Side-chain swaps in a minibinder against a DUF1090 protein

The target is a DUF1090 domain-containing protein from Jeongeupia sp. HS-3: MKSRVALMSLSGFLIVGMANAAGEVCTAKISDIENQIRQAREQHNDNRVQGLETALQQTRANCSEAGEQAKLEQRRADANAEVAEAQRDVSKAQRTLDQAKSEGRSAKKIADRQQKLDKAQRKLSERKAELKALGSM

The starting design is a 69-residue minibinder: SNEEDNRRFRRLARIKIAFLRNKIQKFLRAVGSGEDSPELREMLISIRKTLLVILELIIAKIEADAEEA

Modelled complex:
């Protein structure tokens, strides 16, 4: 009895889980628009409310699990490319810093190169966090 | 540009927060309907994972913005 229920639950979970993940994106988009409508009404911004109600109707009509999965896959591919670009920027900034140190450049030049490396590293961390957020939907 | 990065962050954060809110609402309904403990535990694990991702996204954005001197 427990193993039969677990088998049926697991099979249903796998199928429902894949559909629910894509459906949960559509639900989240609708909920986000509904919250923005509430905020626009509190601000008495009738033009924004009208625009958001149109977007809500379009989202309800056009949001599909297959379409959202395809968009998610494209966004993940784009985010991976952004991580790769940020990684290259870190490598370049590191090489430039190392070269300045080995050549005995001024303290100001070394500090400027270090600041560029630090900026590139923070950008890389931001791109990685964005990629991770796309992977956990 | 910083404006493009900010727009990307706001869009992603807004969607993830709405997703988190929906998971919490599903959890609360499950508690109210008497759902069993293993199901509730799985819902809490999912909530925790989504919350941690949101925090990582926010921290990375704050750190990236701090270098704008």
């Amino acid at each position: 009895m427990k193993s039969r229920v677990a088998l049926m639950s697991l099979s249903g979970f796998l199928i429902v889980g894949m559909a629910n993940a894509a459906g949960e994106v559509c639900t989240a988009k609708i909920s986000d628009i509904e919250n923005q409508i509430r905020q626009a009404r509190e601000q008495h911004n009738d033009n924004r409310v009208q625009g958001l109600e149109t977007a809500l109707q379009q989202t309800r009509a056009n949001c599909s699990e297959a379409g959202e999965q395809a968009k998610l896959e494209q966004r993940r591919a784009d985010a991976n490319a952004e991580v790769a670009e940020a990684q290259r920027d870190v490598s370049k900034a590191q090489r430039t810093l190392d070269q300045a140190k080995s050549e005995g450049r001024s303290a100001k030049k070394i500090a400027d190169r270090q600041q560029k490396l630090d900026k590139a590293q923070r950008k890389l961390s931001e791109r990685k966090a964005e990629l991770k957020a796309l992977g956990s939907m | 540009s910083n404006e493009e990065d900010n727009r990307r962050f706001r869009r992603l954060a807004r969607i993830k927060i709405a997703f988190l809110r929906n998971k919490i609402q599903k959890f609360l309904r499950a508690v109210g309907s008497g759902e069993d403990s293993p199901e509730l535990r799985e819902m809490l694990i999912s909530i925790r994972k989504t919350l941690l991702v949101i925090l990582e996204l926010i921290i990375a954005k704050i750190e990236a913005d701090a270098e704008e001197a």

The site is mostly helical and brings together two distant stretches of the target, one running from about E24 to D32 and the other from K119 to the C-terminal M137. Target residues A28, A133, L134 and M137 offer a nonpolar patch in otherwise highly charged surroundings. The binder's first helix covers this patch with L12, I15, K16, A18 and F19, while its second helix runs along the C-terminal stretch, making contacts from V53 to A64.

All structures and outcomes here come from computation, and none has been measured in an experiment. Each variant is made from the best design so far, the parent, and is compared with it.

1. A64V scores below the parent. Binder A64 lies near the end of the second helix and rests against target E126. With valine there, the complex cannot be modelled with confidence, so there are no reliable new contacts to read. A branched side chain may be awkward in this space, and valine also favors a helix less than alanine does.

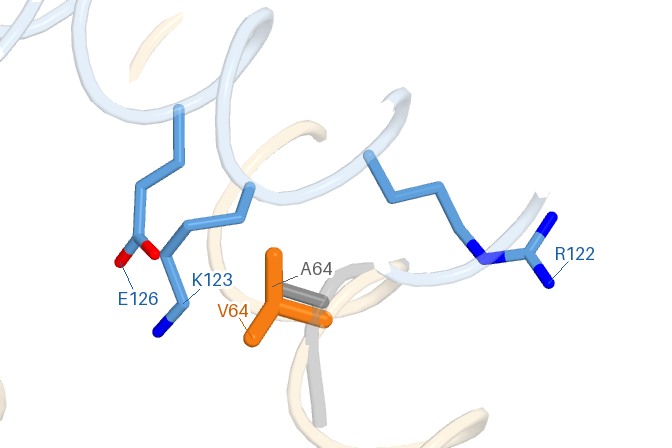
A64V near target R122, K123 and E126, with the old side chain in gray, the new one in orange and the target's residues in blue. Only one of the repeated predictions is pictured each time, with dashes for its possible hydrogen bonds; only those that persist from model to model count as bonds in the text.

2. R8K leaves computed binding about where it was. On the first helix, binder R8 lies against target E130 and forms a salt bridge with it, but also sits near the like charge of target R127. Lysine bridges to target E82 as well as E130, with R127 still close. Elsewhere, binder N22 gains a hydrogen bond to target S31 and binder L57 leaves target A129. The gains and losses seem to cancel, and R8 stays.

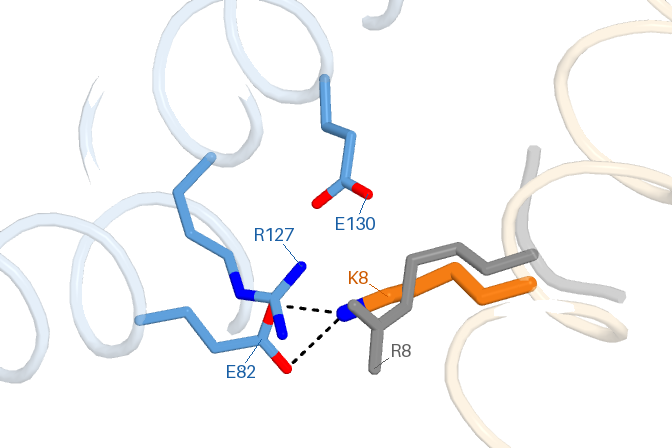
R8K with target E82, R127 and E130.

3. F19L scores about level with the parent. The ring of binder F19 lies between the two target stretches, touching E24, A28 and M137. Leucine keeps E24 and A28 but no longer reaches M137, while binder N22 picks up a hydrogen bond to target S31. In this background the smaller hydrophobic residue appears adequate, but it brings no advantage and is not kept.

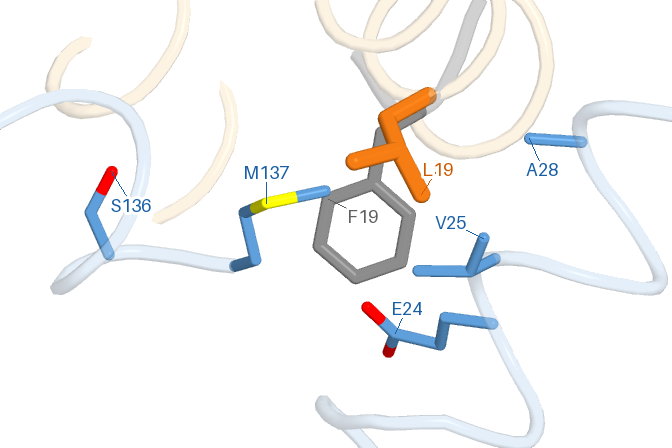
F19L among target E24, V25, A28, S136 and M137.

4. With K16M, computed binding goes up. Binder K16, on the first helix, hydrogen-bonds to target S136 and the backbone of A133, and leans on M137. Methionine gives up the hydrogen bonds and packs against both A133 and M137. The likely explanation is that a flexible nonpolar chain suits this patch better than a charged one, whose hydrogen bonds may not repay the cost of shedding water. The variant becomes the parent.

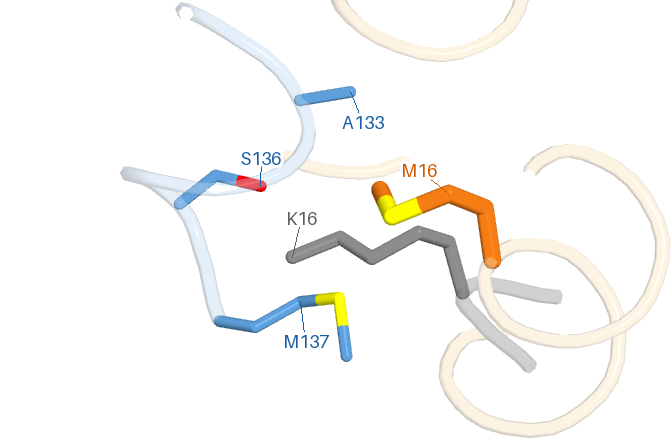
K16M beside target A133, S136 and M137.

5. V53I scores above the parent. Binder V53, on the second helix, touches target K132 and A133, and isoleucine touches the same residues. The partners alone therefore do not explain the gain. Plausibly the extra carbon makes a closer fit against the alanine and the aliphatic part of the lysine. The parent now carries K16M+V53I.

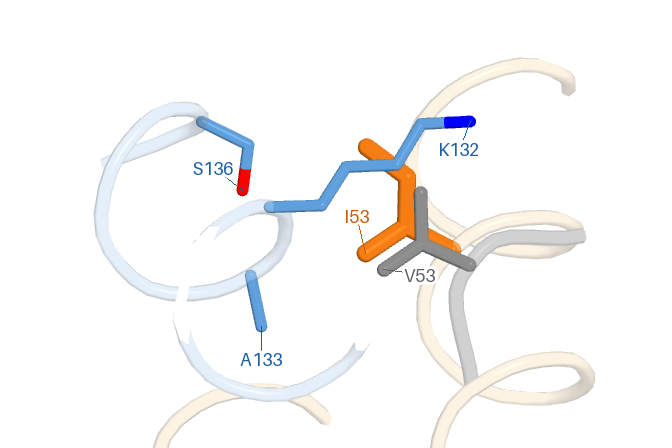
V53I next to target K132, A133 and S136.

6. E63A makes no real difference to computed binding. Binder E63, late in the second helix, has a backbone hydrogen bond with target R122, whereas alanine only grazes that arginine. Binder E67, however, now lies against R122 and forms a salt bridge with it. One acidic residue may simply be standing in for another. The parent keeps E63.

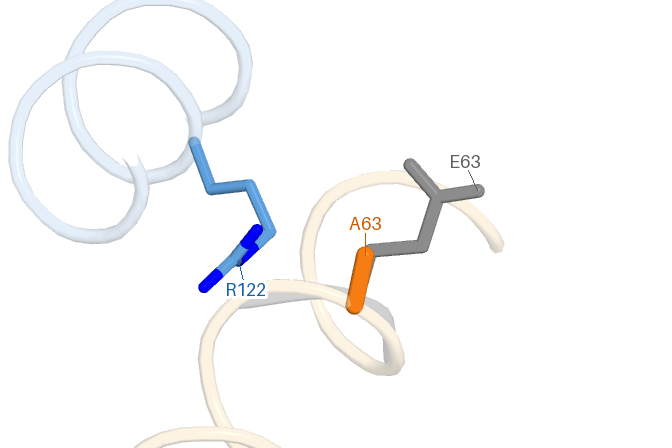
E63A and target R122.

7. With A64P, computed binding goes down. The binder's alanine rests on target E126, but the proline meets target R122 instead, and the backbone hydrogen bond between binder E63 and R122 disappears. Proline has no amide hydrogen to give to a helix, so it probably distorts the end of this one. Together with the valine result, this suggests that position 64 prefers a small residue that readily forms a helix.

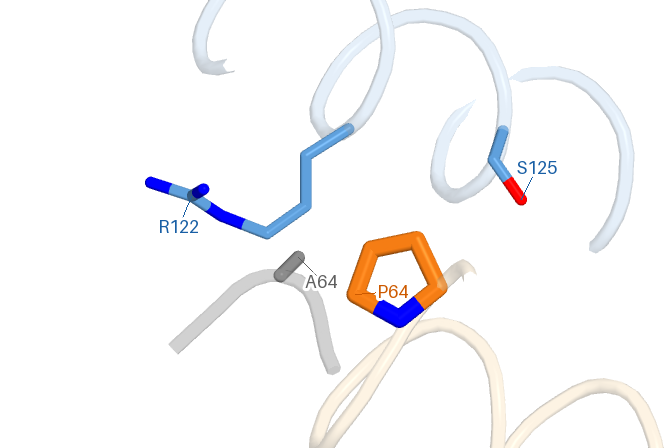
A64P near target R122 and S125, with the old binder laid onto the new pose.

8. E67D scores about the same as the parent. Binder E67 is in the tail beyond the second helix and has no persistent partner in this parent. Aspartate lies against target K119 and R122 and forms a salt bridge with the latter, while binder E63 loses its backbone hydrogen bond to that arginine. An ion pair on a presumably mobile, exposed tail may be worth little. The swap is not carried forward.

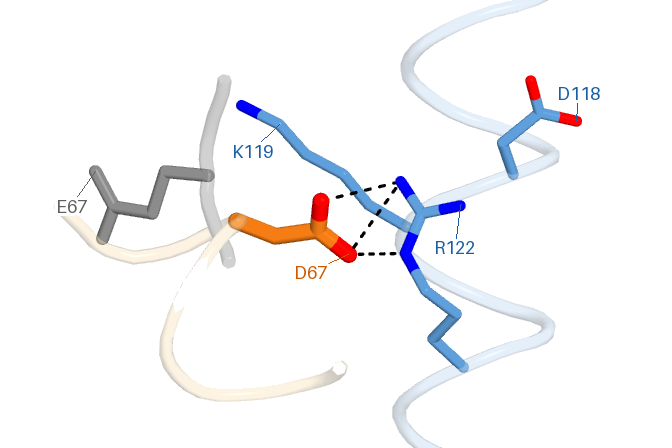
E67D alongside target D118, K119 and R122.

9. With M16W, computed binding holds steady. Tryptophan keeps the methionine's contacts with target A133 and M137 and adds S136, but binder I53 loses touch with target K132. There seems to be room for a large ring at position 16, though no net benefit from it. Across lysine, methionine and tryptophan, nonpolar character appears to matter more than size. M16 remains.

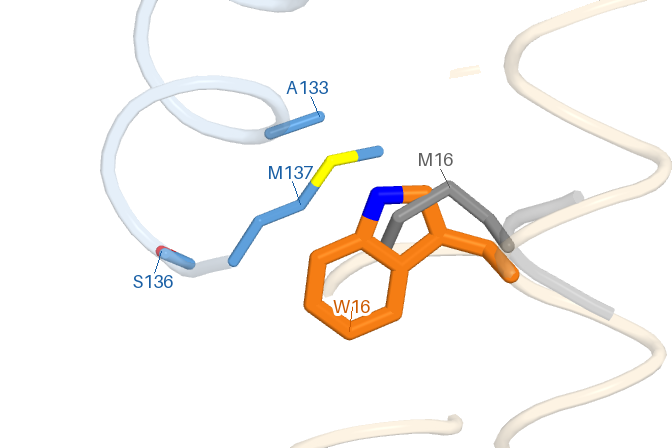
M16W beside target A133, S136 and M137.

10. L12W scores far below the parent. Binder L12, on the first helix, nestles among target E130, A133 and L134. The tryptophan variant yields no trustworthy arrangement of the two chains, so the cause can only be inferred. Most likely the leucine fills a confined space that cannot take a rigid indole. The same residue that is tolerated one helical turn away is very costly here, and L12 stays.

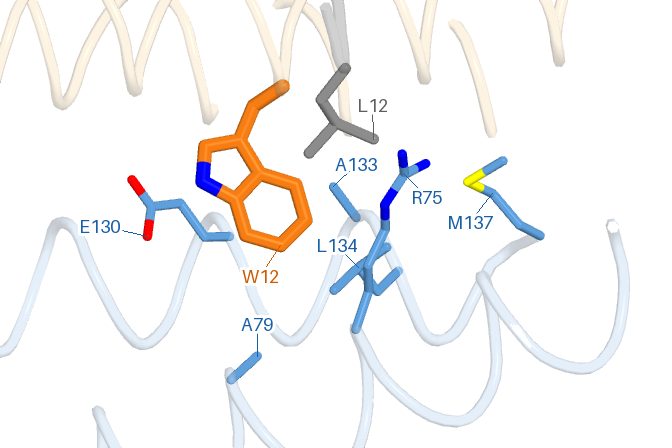
L12W among target R75, A79, E130, A133, L134 and M137.

11. E56N sends computed binding down. Binder E56, on the second helix, forms a salt bridge with target K132. Asparagine, shorter and uncharged, loses that pairing and makes only glancing contact with target A129. Nothing takes over the lysine, which suggests that this salt bridge makes a real contribution. The parent keeps its glutamate.

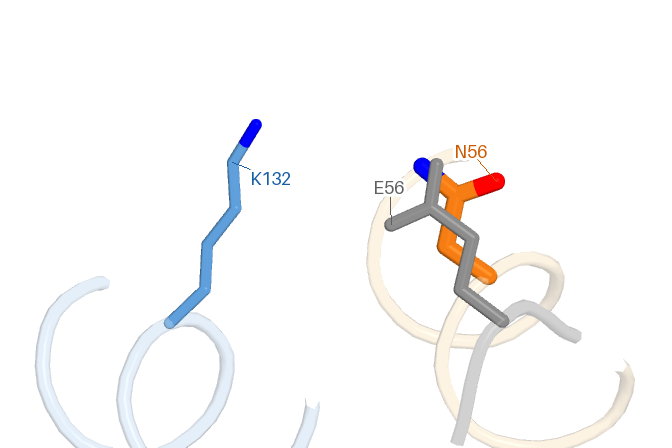
E56N and target K132.

12. K23R scores above the parent. Binder K23, farther along the first helix, has no lasting contact with the target, whereas arginine forms a salt bridge with target E24. The charge is unchanged, so the gain probably comes from arginine's longer reach and its broad guanidinium group, which pairs well with a carboxylate. The parent becomes K16M+V53I+K23R.

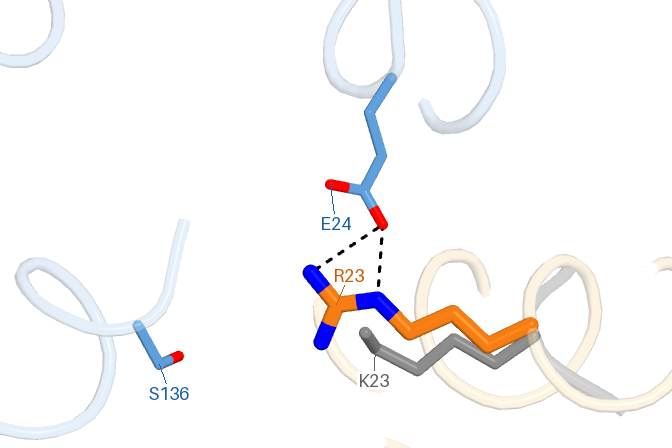
K23R near target E24 and S136.

13. With A18M, computed binding goes down. Binder A18, on the first helix, sits against target A28 and D32, and methionine retains only A28. Its neighbors on the binder suffer too: R14 loses both its packing and its salt bridge with target D32, and I15 comes away from target K29. In this parent the longer side chain seems to disturb the close approach of the helices, and it is not kept.

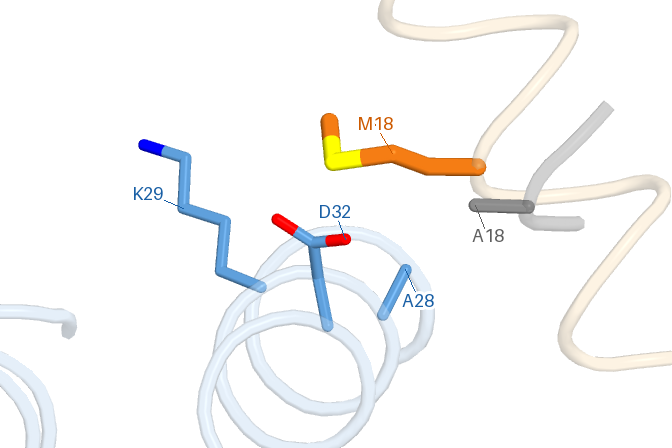
A18M with target A28, K29 and D32.

14. E56L scores far below the parent. Leucine still touches target K132 but cannot pair with its charge as glutamate does. Contacts also vanish some distance away: binder I15 leaves target K29, binder A18 leaves target D32, and binder E63 loses its backbone hydrogen bond to target R122. The whole binder may have shifted. Since neither a neutral polar residue nor a hydrophobic one replaces E56, its negative charge is probably what counts.

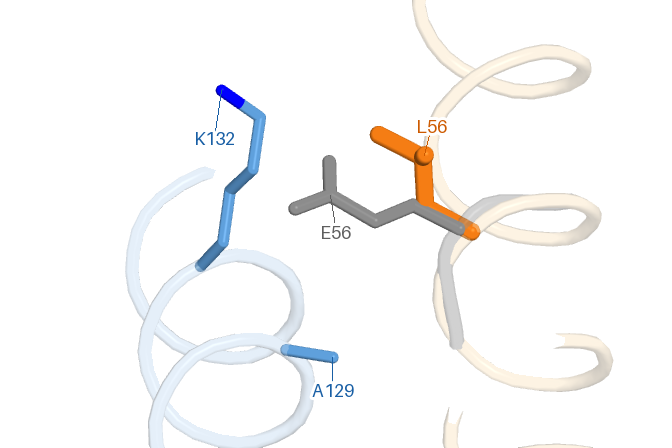
E56L next to target A129 and K132.

15. I15E sends computed binding up. Binder I15 lies against target A28, K29 and M137, so it looks like an ordinary hydrophobic position. Glutamate keeps only the M137 contact, but forms a salt bridge with R75, in another segment of the target. Binder R23 also gains a hydrogen bond to the backbone of target S136. Glutamate probably suits this boundary because its methylenes can pack while its carboxylate meets the arginine. The parent is now K16M+V53I+K23R+I15E.

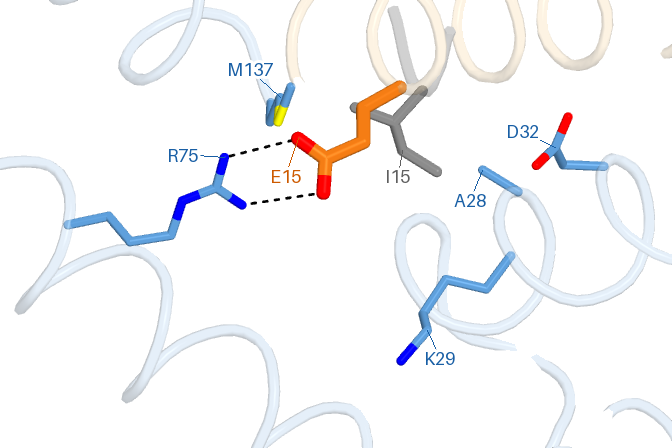
I15E among target A28, K29, D32, R75 and M137.

16. E67D, made on this newer parent, again leaves computed binding essentially unchanged. As before, the binder's glutamate has no stable partner, while aspartate touches target K119 and R122 and forms a salt bridge with R122. This time nothing is lost elsewhere, which strengthens the inference that these tail contacts add little. E67 stays.

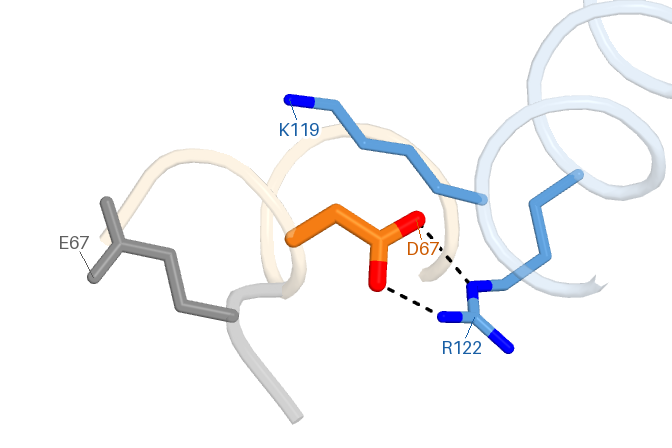
E67D alongside target K119 and R122.

17. A18M, repeated in the current background, scores about level with the parent. Here the binder's alanine touches only target D32, and methionine spreads across A28, K29 and D32. Binder Q25 gains a hydrogen bond to target S31, while binder R14 comes away from D32. This parent differs from that of variant 13 only by I15E, so replacing the isoleucine may have freed space around target A28 and K29. With no gain from methionine, A18 is retained.

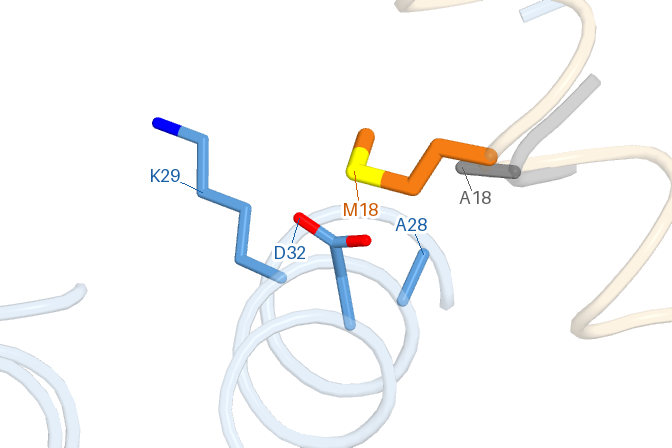
A18M near target A28, K29 and D32.

18. F19L, repeated in the current background, scores below the parent. Binder F19 now touches target E24, V25, A28 and M137, and leucine holds only E24 and M137. Binder R23 settles against E24 but loses its hydrogen bond to the backbone of target S136. The swap is neutral in the starting design, so the ring seems to matter more once it has a broader footprint and an arginine neighbor that it may help to position. F19 stays.

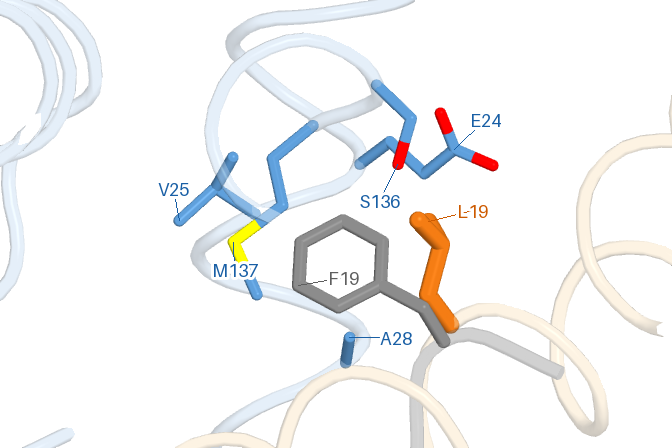
F19L with target E24, V25, A28, S136 and M137.

The best design overall is variant 15, which carries I15E+K16M+K23R+V53I. It scores far above the starting design, and its interface is predicted with confidence.

Its sequence is: SNEEDNRRFRRLAREMIAFLRNRIQKFLRAVGSGEDSPELREMLISIRKTLLIILELIIAKIEADAEEA

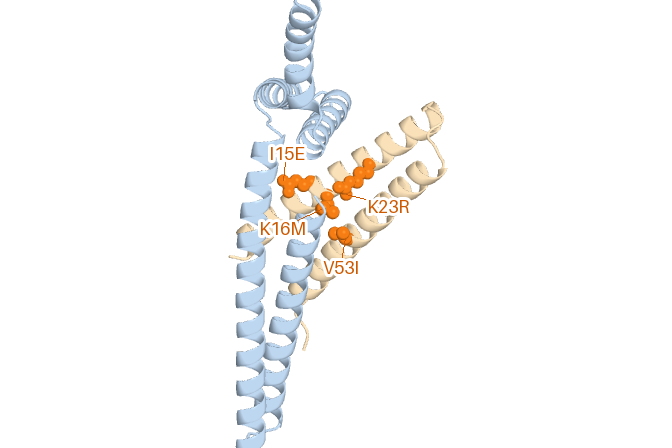
The whole final complex, with the target in pale blue, the binder in pale orange and the side chains that differ from the start as orange spheres.

Against this target, the predictions favor a well-fitted nonpolar center over target A133, L134 and M137, extending toward V25 and A28. On the binder, that means leucine at 12, a nonpolar residue at 16 (methionine and tryptophan do about equally well), phenylalanine at 19 and isoleucine at 53. Around that center they favor charged side chains long enough to meet a particular partner: glutamate at 15 for target R75, arginine at 23 for target E24, and glutamate at 56 for target K132. In the final model, binder D5 also pairs with target K123 and R127, and binder K61 with target E126, though no variant tests either position.

The predictions disfavor tryptophan at binder position 12, loss of the charge at 56, and valine or proline in place of alanine at 64. Methionine at 18 and leucine at 19 are neutral or harmful depending on the background, so alanine and phenylalanine are the safer choices. The swaps tried at 8, 63 and 67 rearrange contacts with little effect on computed binding, so a new salt bridge in a model is not enough reason to keep a swap.